# Reshaping a nanobody against a Ralstonia transporter

The starting design was a 124-residue nanobody that had no well-defined position on its target, a *Ralstonia solanacearum* transporter or one domain of it. All structures and binding effects described here were computed, not measured.

Target: TPPAPALPLQQPTGSGFFAVQPGLTWLYPTDPAVFFGSISYLHNFERKDVSLSLVDGSKEFLGNVKAGDIIGLNFGMGLALNERAAFSIGYDQSIIGPTTQNGQRVPGSVRTILGTLLVGYSYRISPKMTLNLSVGAGLTRDTPDLTVTLRLPITF

Starting nanobody: QVQLQESGGGLVQAGDSLRLSCAASGRISSTDAMGWFRQAPGKEREFVAGIYLLPGYTHYADFVKGRFTISRDNVKNTVYLQMNSLKPEDTAVYYCAAGDARRGHPFGGFPDYWGQGTQVTVSS

A model of the two together, with the target as the first chain:
């Protein structure tokens, strides 16, 4: 019986992957709007001689493994409607490269493009309580079609 | 988590000046803004002045035009409100506030963090 897709018993304990993520963030306020954006690149370093610990106590040798690099983009605008209400619109994109093993793309590992159009609304109910509503619409096939988030932060 | 501590309030005469300070402890993001609100007895809390931490831009409510100046100490996560030509109408509790600047000017109207407040009383 081939082993089931194994639960990694020691991931990432004792064998974490190393990465660097340079990035740039900017913010340009106007009255009443603020424009913002960021771009980043996460570079994953290849790990050599990687093994997985299987649930039966044995180890499976994978060789040299490199997680895909990630390009991140985010930009948008926030707009104060009045002293109690704000609106925002933005876009968040991530481009995730495939994982490679011994220099070869792992079967089934593909580039993933996540893109979300975000629309937000905030309303100050009281000095200590704010309502936040966020709607995300997926613009790529790998992104969920619709996400709705409702938050109610309370300051004590 | 951010904690804000105001200081510098007190009792002064009309025409005098005061300088309020607000020290922030904890993580402050480069996309944050800090500022001041005030609340007089019987009134709603209102915006006074704000400053965007990354670019240093400042904004003021119309009612304090020309009399108050907000500034920051880049080294110490501290903002100041210099209040000149004080009037009895400026009597209020002044609150330091901080929040995400990306919600619009000045904080999308909604700071995420508040200080405890410092009383400013201007007698005639």
């Amino acid at each position: 019986t081939p082993p089931a897709p194994a639960l990694p018993l020691q991931q990432p304990t004792g064998s974490g992957f190393f990465a660097v993520q340079p990035g740039l963030t900017w913010l340009y306020p106007t009255d009443p709007a603020v424009f913002f954006g960021s771009i980043s690149y996460l570079h994953n370093f290849e790990r050599k001689d990687v093994s997985l610990s299987l649930v039966d106590g044995s180890k499976e040798f994978l060789g040299n493994v490199k997680a895909g690099d990630i390009i991140g983009l985010n930009f948008g605008m926030g707009l104060a409607l009045n002293e109690r209400a704000a609106f925002s619109i933005g876009y968040d994109q991530s481009i995730i490269g495939p994982t490679t093993q011994n220099g070869q793309r792992v079967p089934g590992s593909v580039r993933t493009i996540l893109g979300t159009l975000l629309v937000g609304y905030s309303y100050r109910i009281s000095p200590k309580m704010t309502l936040n509503l966020s709607v995300g619409a997926g613009l790529t096939r790998d992104t969920p079609d619709l996400t709705v988030t409702l938050r109610l932060p309370i300051t004590f | 988590q951010v904690q804000l501590q105001e200081s510098g309030g007190g009792l002064v005469q009309a025409g005098d000046s005061l300088r309020l300070s607000c020290a922030a402890s904890g993580r402050i993001s480069s996309t944050d803004a800090m500022g001041w609100f005030r609340q007089a007895p019987g009134k709603e809390r209102e915006f006074v002045a704000g400053i965007y931490l990354l670019p240093g831009y400042t904004h003021y409510a119309d009612f304090v035009k020309g009399r108050f100046t907000i500034s920051r100490d880049n080294v110490k996560n501290t903002v100041y409100l210099q209040m000149n030509s004080l009037k009895p109408e400026d009597t209020a509790v002044y609150y330091c506030a901080a929040g995400d600047a990306r919600r619009g000017h000045p904080f999308g109207g909604f700071p995420d963090y508040w200080g405890q407040g410092t009383q400013v009383t201007v007698s005639s």

Residues are numbered sequentially along each chain, without an antibody numbering scheme. Every change was made in the nanobody's binding loops, CDR1 to CDR3.

## Mutant 1

With lysine in place of Arg102, aspartate in place of Gly109 and arginine in place of Phe110, all in CDR3, predicted affinity fell. Neither design docked convincingly, so contacts could not explain it.

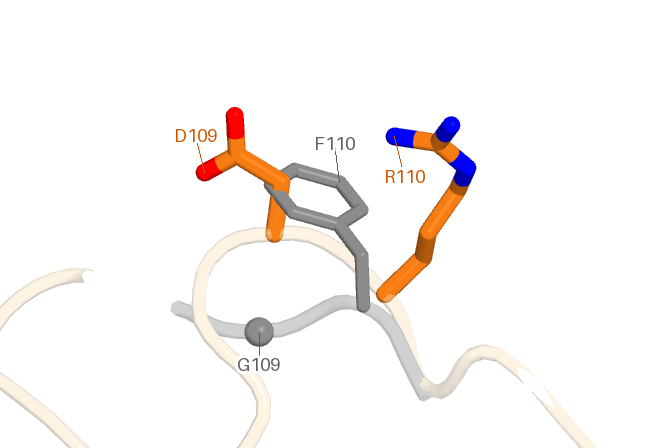
Arginine at 110 and aspartate at 109, with no target residue nearby, in the close-up colours of gray for old side chains, orange for new and blue for the target. Throughout, dashed lines are the polar contacts of just the one model drawn; the discussion ignores those that don't recur across predictions.

## Mutant 2

Valine in place of Thr31 (CDR1), leucine in place of Tyr52 (CDR2) and leucine in place of Gly104 (CDR3) were predicted to destabilize the complex. The added hydrophobicity left the binding position unresolved.

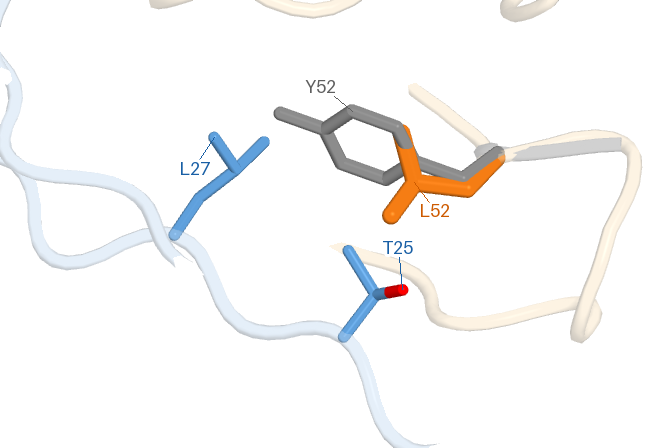
Leucine in place of Tyr52, near target Thr25 and Leu27.

## Mutant 3

This mutant had isoleucine in place of Thr31, phenylalanine in place of Tyr52 and methionine in place of Leu54. It was expected to be a weaker binder, again without dependable contacts to show why.

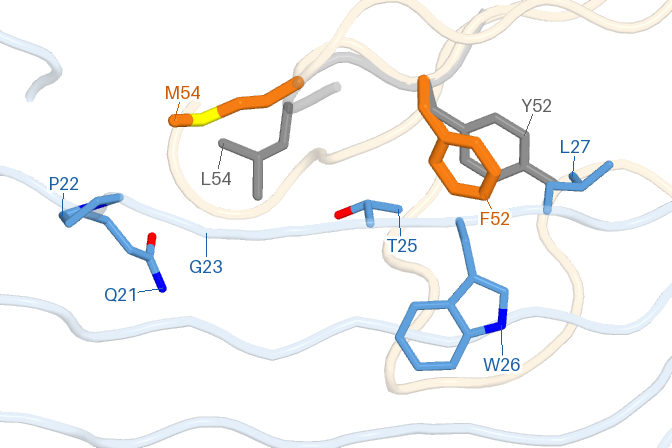
Phenylalanine at 52 and methionine at 54, near target Thr25, Trp26 and Leu27.

## Mutant 4

Alanine in place of Tyr57 (CDR2), glycine in place of Arg103 and alanine in place of Gly108 (both CDR3) were predicted to stabilize the complex.

A defined pose emerged. Ala57 grazed target Pro29, Gly103 lay lightly against target Gly78, Leu79 and Ala86, and Ala108 brushed target Ala80 and residues 82 to 85. With such faint contacts, shedding two long side chains may have mattered more, by letting the loops approach. This became the best design so far.

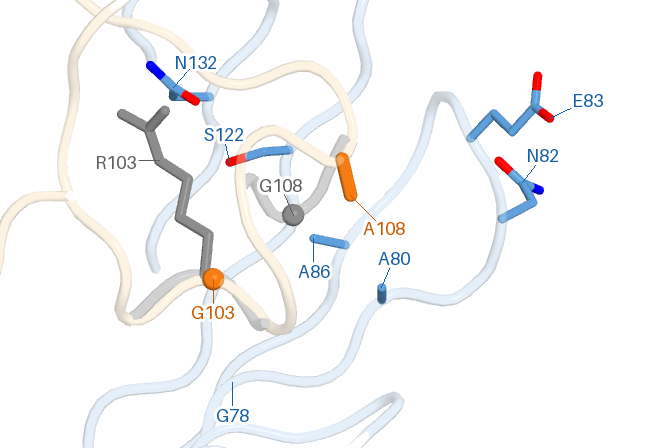
Glycine at 103 and alanine at 108, with target Gly78, Ala80, Asn82, Glu83 and Ala86.

## Mutant 5

Predicted affinity fell with leucine in place of Phe107, alanine in place of Pro111 and histidine in place of Tyr113. None of the replaced CDR3 residues had touched the target consistently, so contacts did not explain why the pose became uncertain.

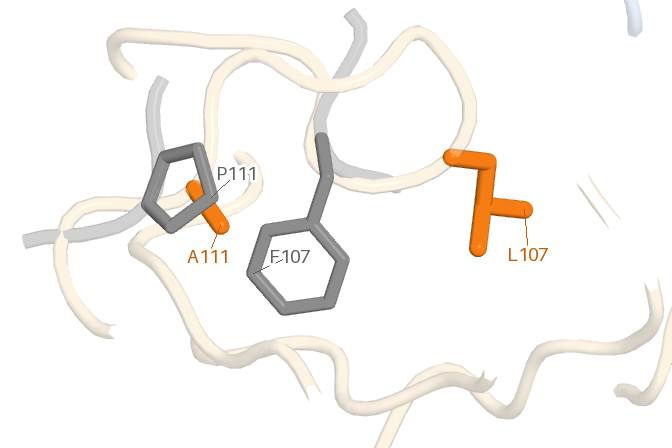
Leucine at 107 and alanine at 111, with no target residue close enough to draw.

## Mutant 6

Aspartate in place of Tyr52, phenylalanine in place of Gly103 and glycine in place of Phe110 gave what was expected to be a much weaker binder.

Tyr52 had rested on target Pro29 and Val34, and Phe110 on target Ala86 and Ser122. The mutant had no reliable pose. A carboxylate is a poor partner for proline and valine, which may account for part of the loss.

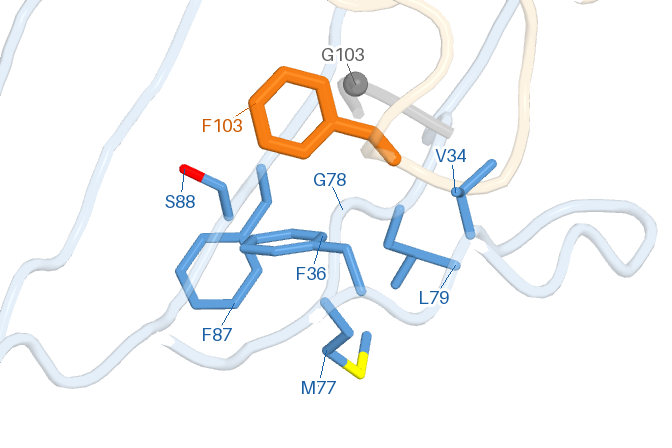
Phenylalanine in place of Gly103, overlaid on the earlier pose near target Val34, Phe36, Gly78 and Ser88.

## Mutant 7

With lysine in place of Pro55, glycine in place of Arg102 and threonine in place of His105, predicted affinity fell sharply.

The original residues had packed against target Pro29, Phe36 and Ala80, respectively. Glycine cannot cover an aromatic ring as arginine can, and losing proline may have loosened CDR2. The nanobody no longer settled in one place.

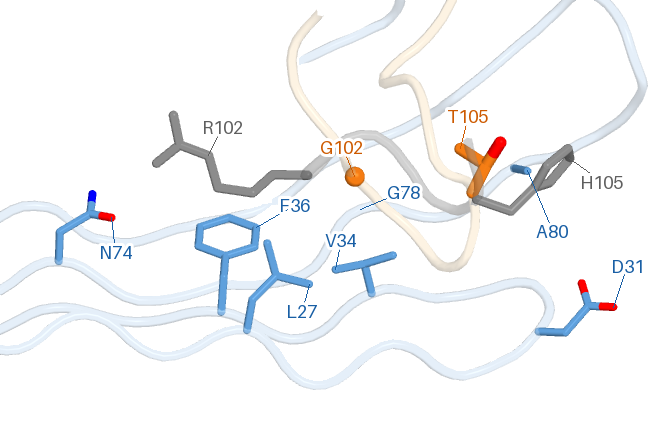
Glycine at 102 and threonine at 105, overlaid on the earlier pose near target Phe36, Gly78 and Ala80.

## Mutant 8

Phenylalanine in place of His105, leucine in place of Phe107 and threonine in place of Phe110 were predicted to stabilize the complex greatly.

Position 105 gave up its contact with target Ala80, but Leu107 reached target Asp31 and Pro32. Thr110 packed against target Ser122, Tyr123 and Thr130, a fairly polar strand surface suited to a small hydroxyl-bearing residue. Ala108 settled on target Ala86, and backbone-to-backbone hydrogen bonds joined Arg102 to target Gly78 and Gly109 to target Glu83. The nanobody's Thr31 left target Leu27.

CDR3 seemed to have reseated as a whole. Leu107 had also appeared in mutant 5, so any benefit from it probably depended on its neighbours. All three changes were carried forward.

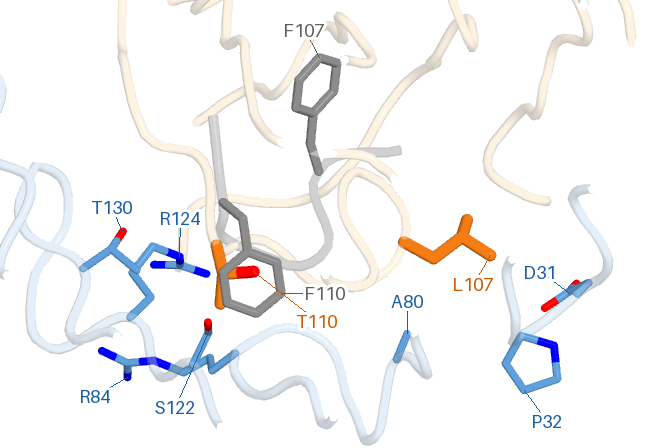
Threonine at 110 and leucine at 107, with target Asp31, Pro32, Ser122, Arg124 and Thr130.

## Mutant 9

Phenylalanine in place of Asp32 (CDR1), leucine in place of Gly109 and phenylalanine in place of Thr110 made predicted affinity fall steeply.

Asp32 had made no lasting contact, but Gly109's backbone had hydrogen-bonded to target Glu83 and Arg124. Larger residues at 109 and 110 may have crowded this close approach, and the pose was lost.

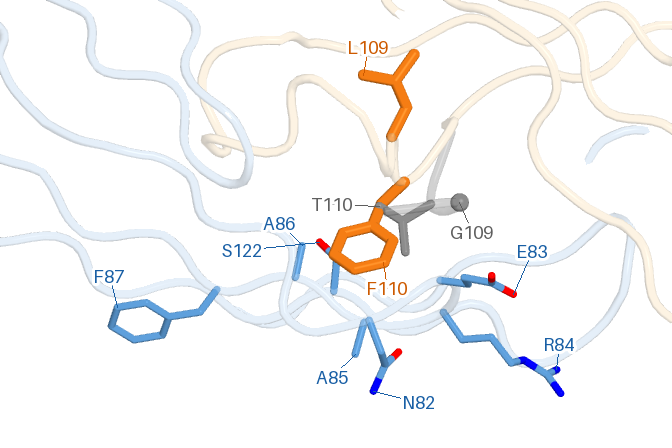
Phenylalanine at 110 and leucine at 109, overlaid on the earlier pose near target Glu83, Arg84, Ala86 and Ser122.

## Mutant 10

With lysine in place of Ala57, leucine in place of Gly103 and alanine in place of Pro111, this mutant was expected to be a stronger binder.

Where alanine had only grazed target Pro29, Lys57 packed against it and hydrogen-bonded to its backbone, a natural use of a long chain with an amine tip. Leu103 made only light contact, with target Ala86, Ser88 and Ser122. Position 111 kept its backbone hydrogen bond to target Thr130. Lys57 offered the clearest explanation, though it was not tested alone. This became the best design so far.

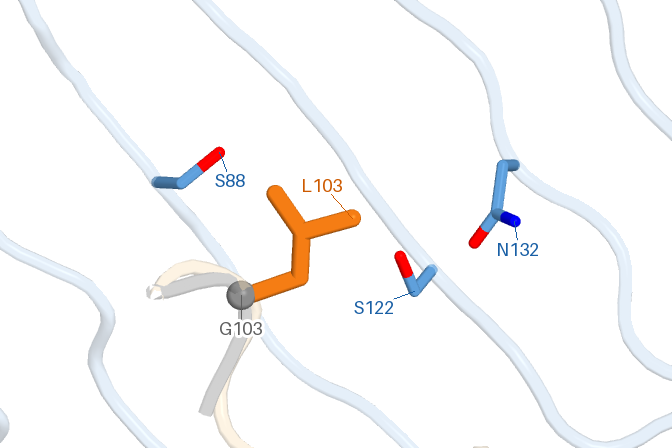
Leucine in place of Gly103, with target Ser88, Ser122 and Asn132.

## Mutant 11

Glycine in place of Tyr52, arginine in place of Thr110 and valine in place of Tyr113 were predicted to destabilize the complex severely.

No clear pose survived. Tyr113 had only skimmed target Thr155, making the other changes likelier causes. Glycine removed the ring covering target Pro29 and Val34, while arginine brought bulk and positive charge to a position that had packed against target Arg124.

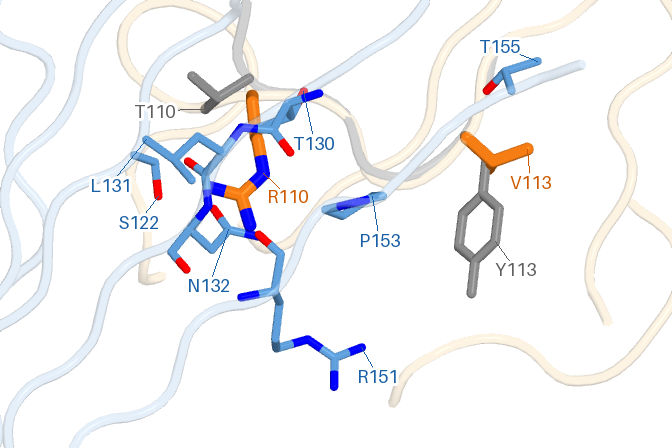
Arginine at 110 and valine at 113, overlaid on the earlier pose near target Ser122, Thr130, Arg151 and Thr155.

## Mutant 12

Predicted affinity dropped far with glycine in place of Ala108, phenylalanine in place of Thr110 and glycine in place of Ala111.

Ala108's methyl group, which had fitted against target Ala80 and Ala86, was gone. Position 111 had bonded to target Thr130 through its backbone, which glycine retains, but the extra flexibility may have helped make the docking uncertain.

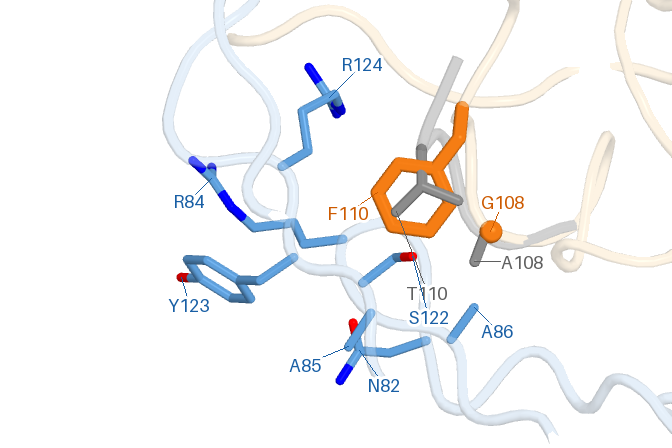
Phenylalanine at 110 and glycine at 108, with target Arg84, Ala86, Ser122 and Arg124.

## Mutant 13

Isoleucine in place of Gly104, isoleucine in place of Leu107 and phenylalanine in place of Thr110 yielded a mutant expected to be a far weaker binder.

Gly104 had lain lightly against target Ala80 and Ala86, and Leu107 had packed on target Asp31 and Pro32. Isoleucine branches close to the backbone and may have strained the loop, which lost its defined position. Phe110 had been compatible with mutant 4's pose, but every return to it accompanied a large predicted loss, suggesting that the reseated loop preferred threonine.

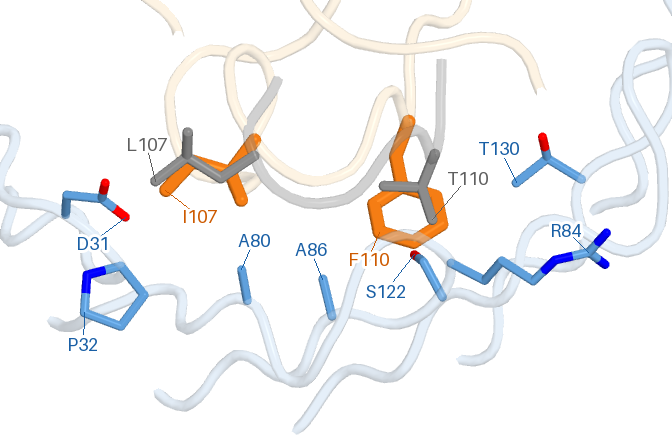
Phenylalanine at 110 and isoleucine at 107, with target Asp31, Pro32, Ser122 and Thr130.

## Mutant 14

Alanine in place of Tyr52, tyrosine in place of Leu54 and proline in place of Ala101 (CDR3) were predicted to destabilize the complex greatly.

Leu54 had lain along target Thr25, Trp26 and Leu27, and Ala101 had brushed target Leu27 and Val34. Shrinking Tyr52 while enlarging Leu54 probably spoiled CDR2's fit, and proline may have distorted CDR3. No trustworthy pose remained.

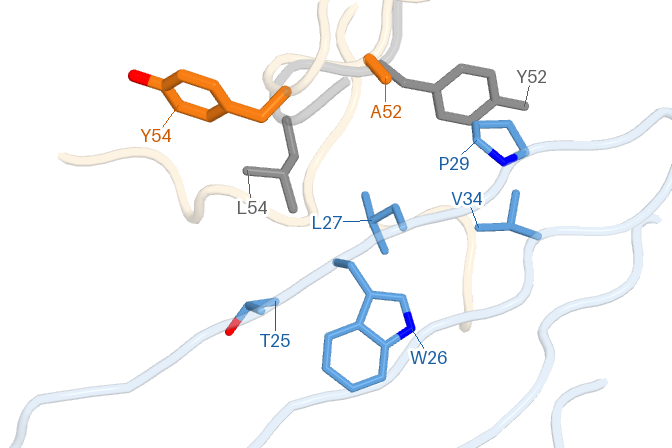
Tyrosine at 54 and alanine at 52, overlaid on the earlier pose near target Trp26, Leu27, Pro29 and Val34.

## Mutant 15

With arginine in place of Lys57, tyrosine in place of Leu107 and serine in place of Ala108, predicted affinity fell a long way.

Tyr107 spread across target residues 29 to 34 and hydrogen-bonded to target Asp31's backbone. The nanobody's Asp112 gained a hydrogen bond to target Asn132 and a salt bridge to target Arg151. However, Arg57 lacked lysine's hydrogen bond, Ser108 lost target Ala86, Leu54 left target Trp26 and Leu27, and Pro55 also left that leucine. The new contacts apparently could not repay the lost hydrophobic packing.

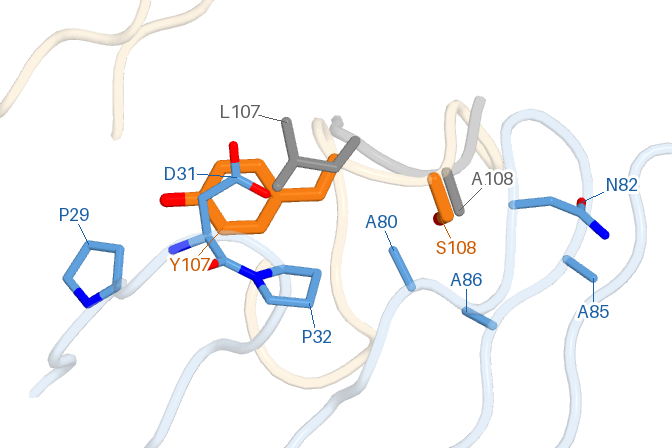
Tyrosine at 107 and serine at 108, with target Pro29, Asp31, Pro32, Ala80 and Ala86.

## What the target wants

Mutant 10 was the best overall. It was expected to be a much stronger binder than the start, with a moderately confident modelled interface.

Final nanobody: QVQLQESGGGLVQAGDSLRLSCAASGRISSTDAMGWFRQAPGKEREFVAGIYLLPGKTHYADFVKGRFTISRDNVKNTVYLQMNSLKPEDTAVYYCAAGDARLGFPLAGTADYWGQGTQVTVSS

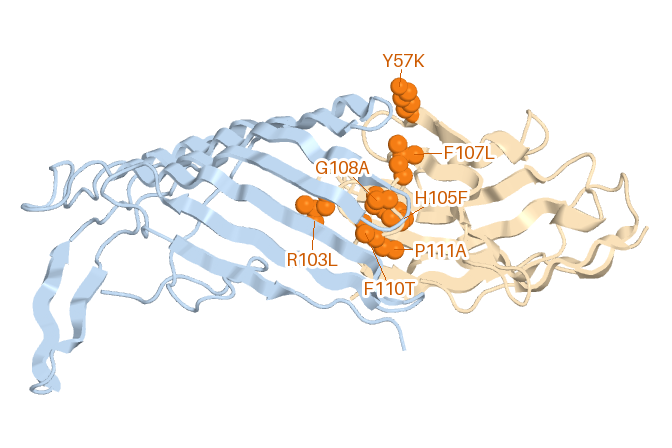
The final complex, with the target pale blue, the nanobody pale orange and the changed side chains as orange spheres.

Because changes came in groups, individual preferences remain inferences. In CDR2, the predictions favored aromatic Tyr52 over target Pro29 and Val34, nonpolar Leu54 and Pro55 against target Leu27, and Lys57 reaching target Pro29's backbone.

In CDR3, they favored Arg102 against target Phe36, leucine at 107 against target Asp31 and Pro32, and a compact run of Ala108, Gly109, Thr110 and Ala111. That run packed closely and offered backbone hydrogen bonds to target Glu83, Arg124 and Thr130. The unchanged framework helped too: Glu44 formed a salt bridge with target Arg84, while Arg45 and Trp114 held target Pro127.

The predictions argued against replacing Tyr52, adding bulk or charge at 109, enlarging Thr110, and gaining contacts elsewhere at the expense of CDR2's hydrophobic fit.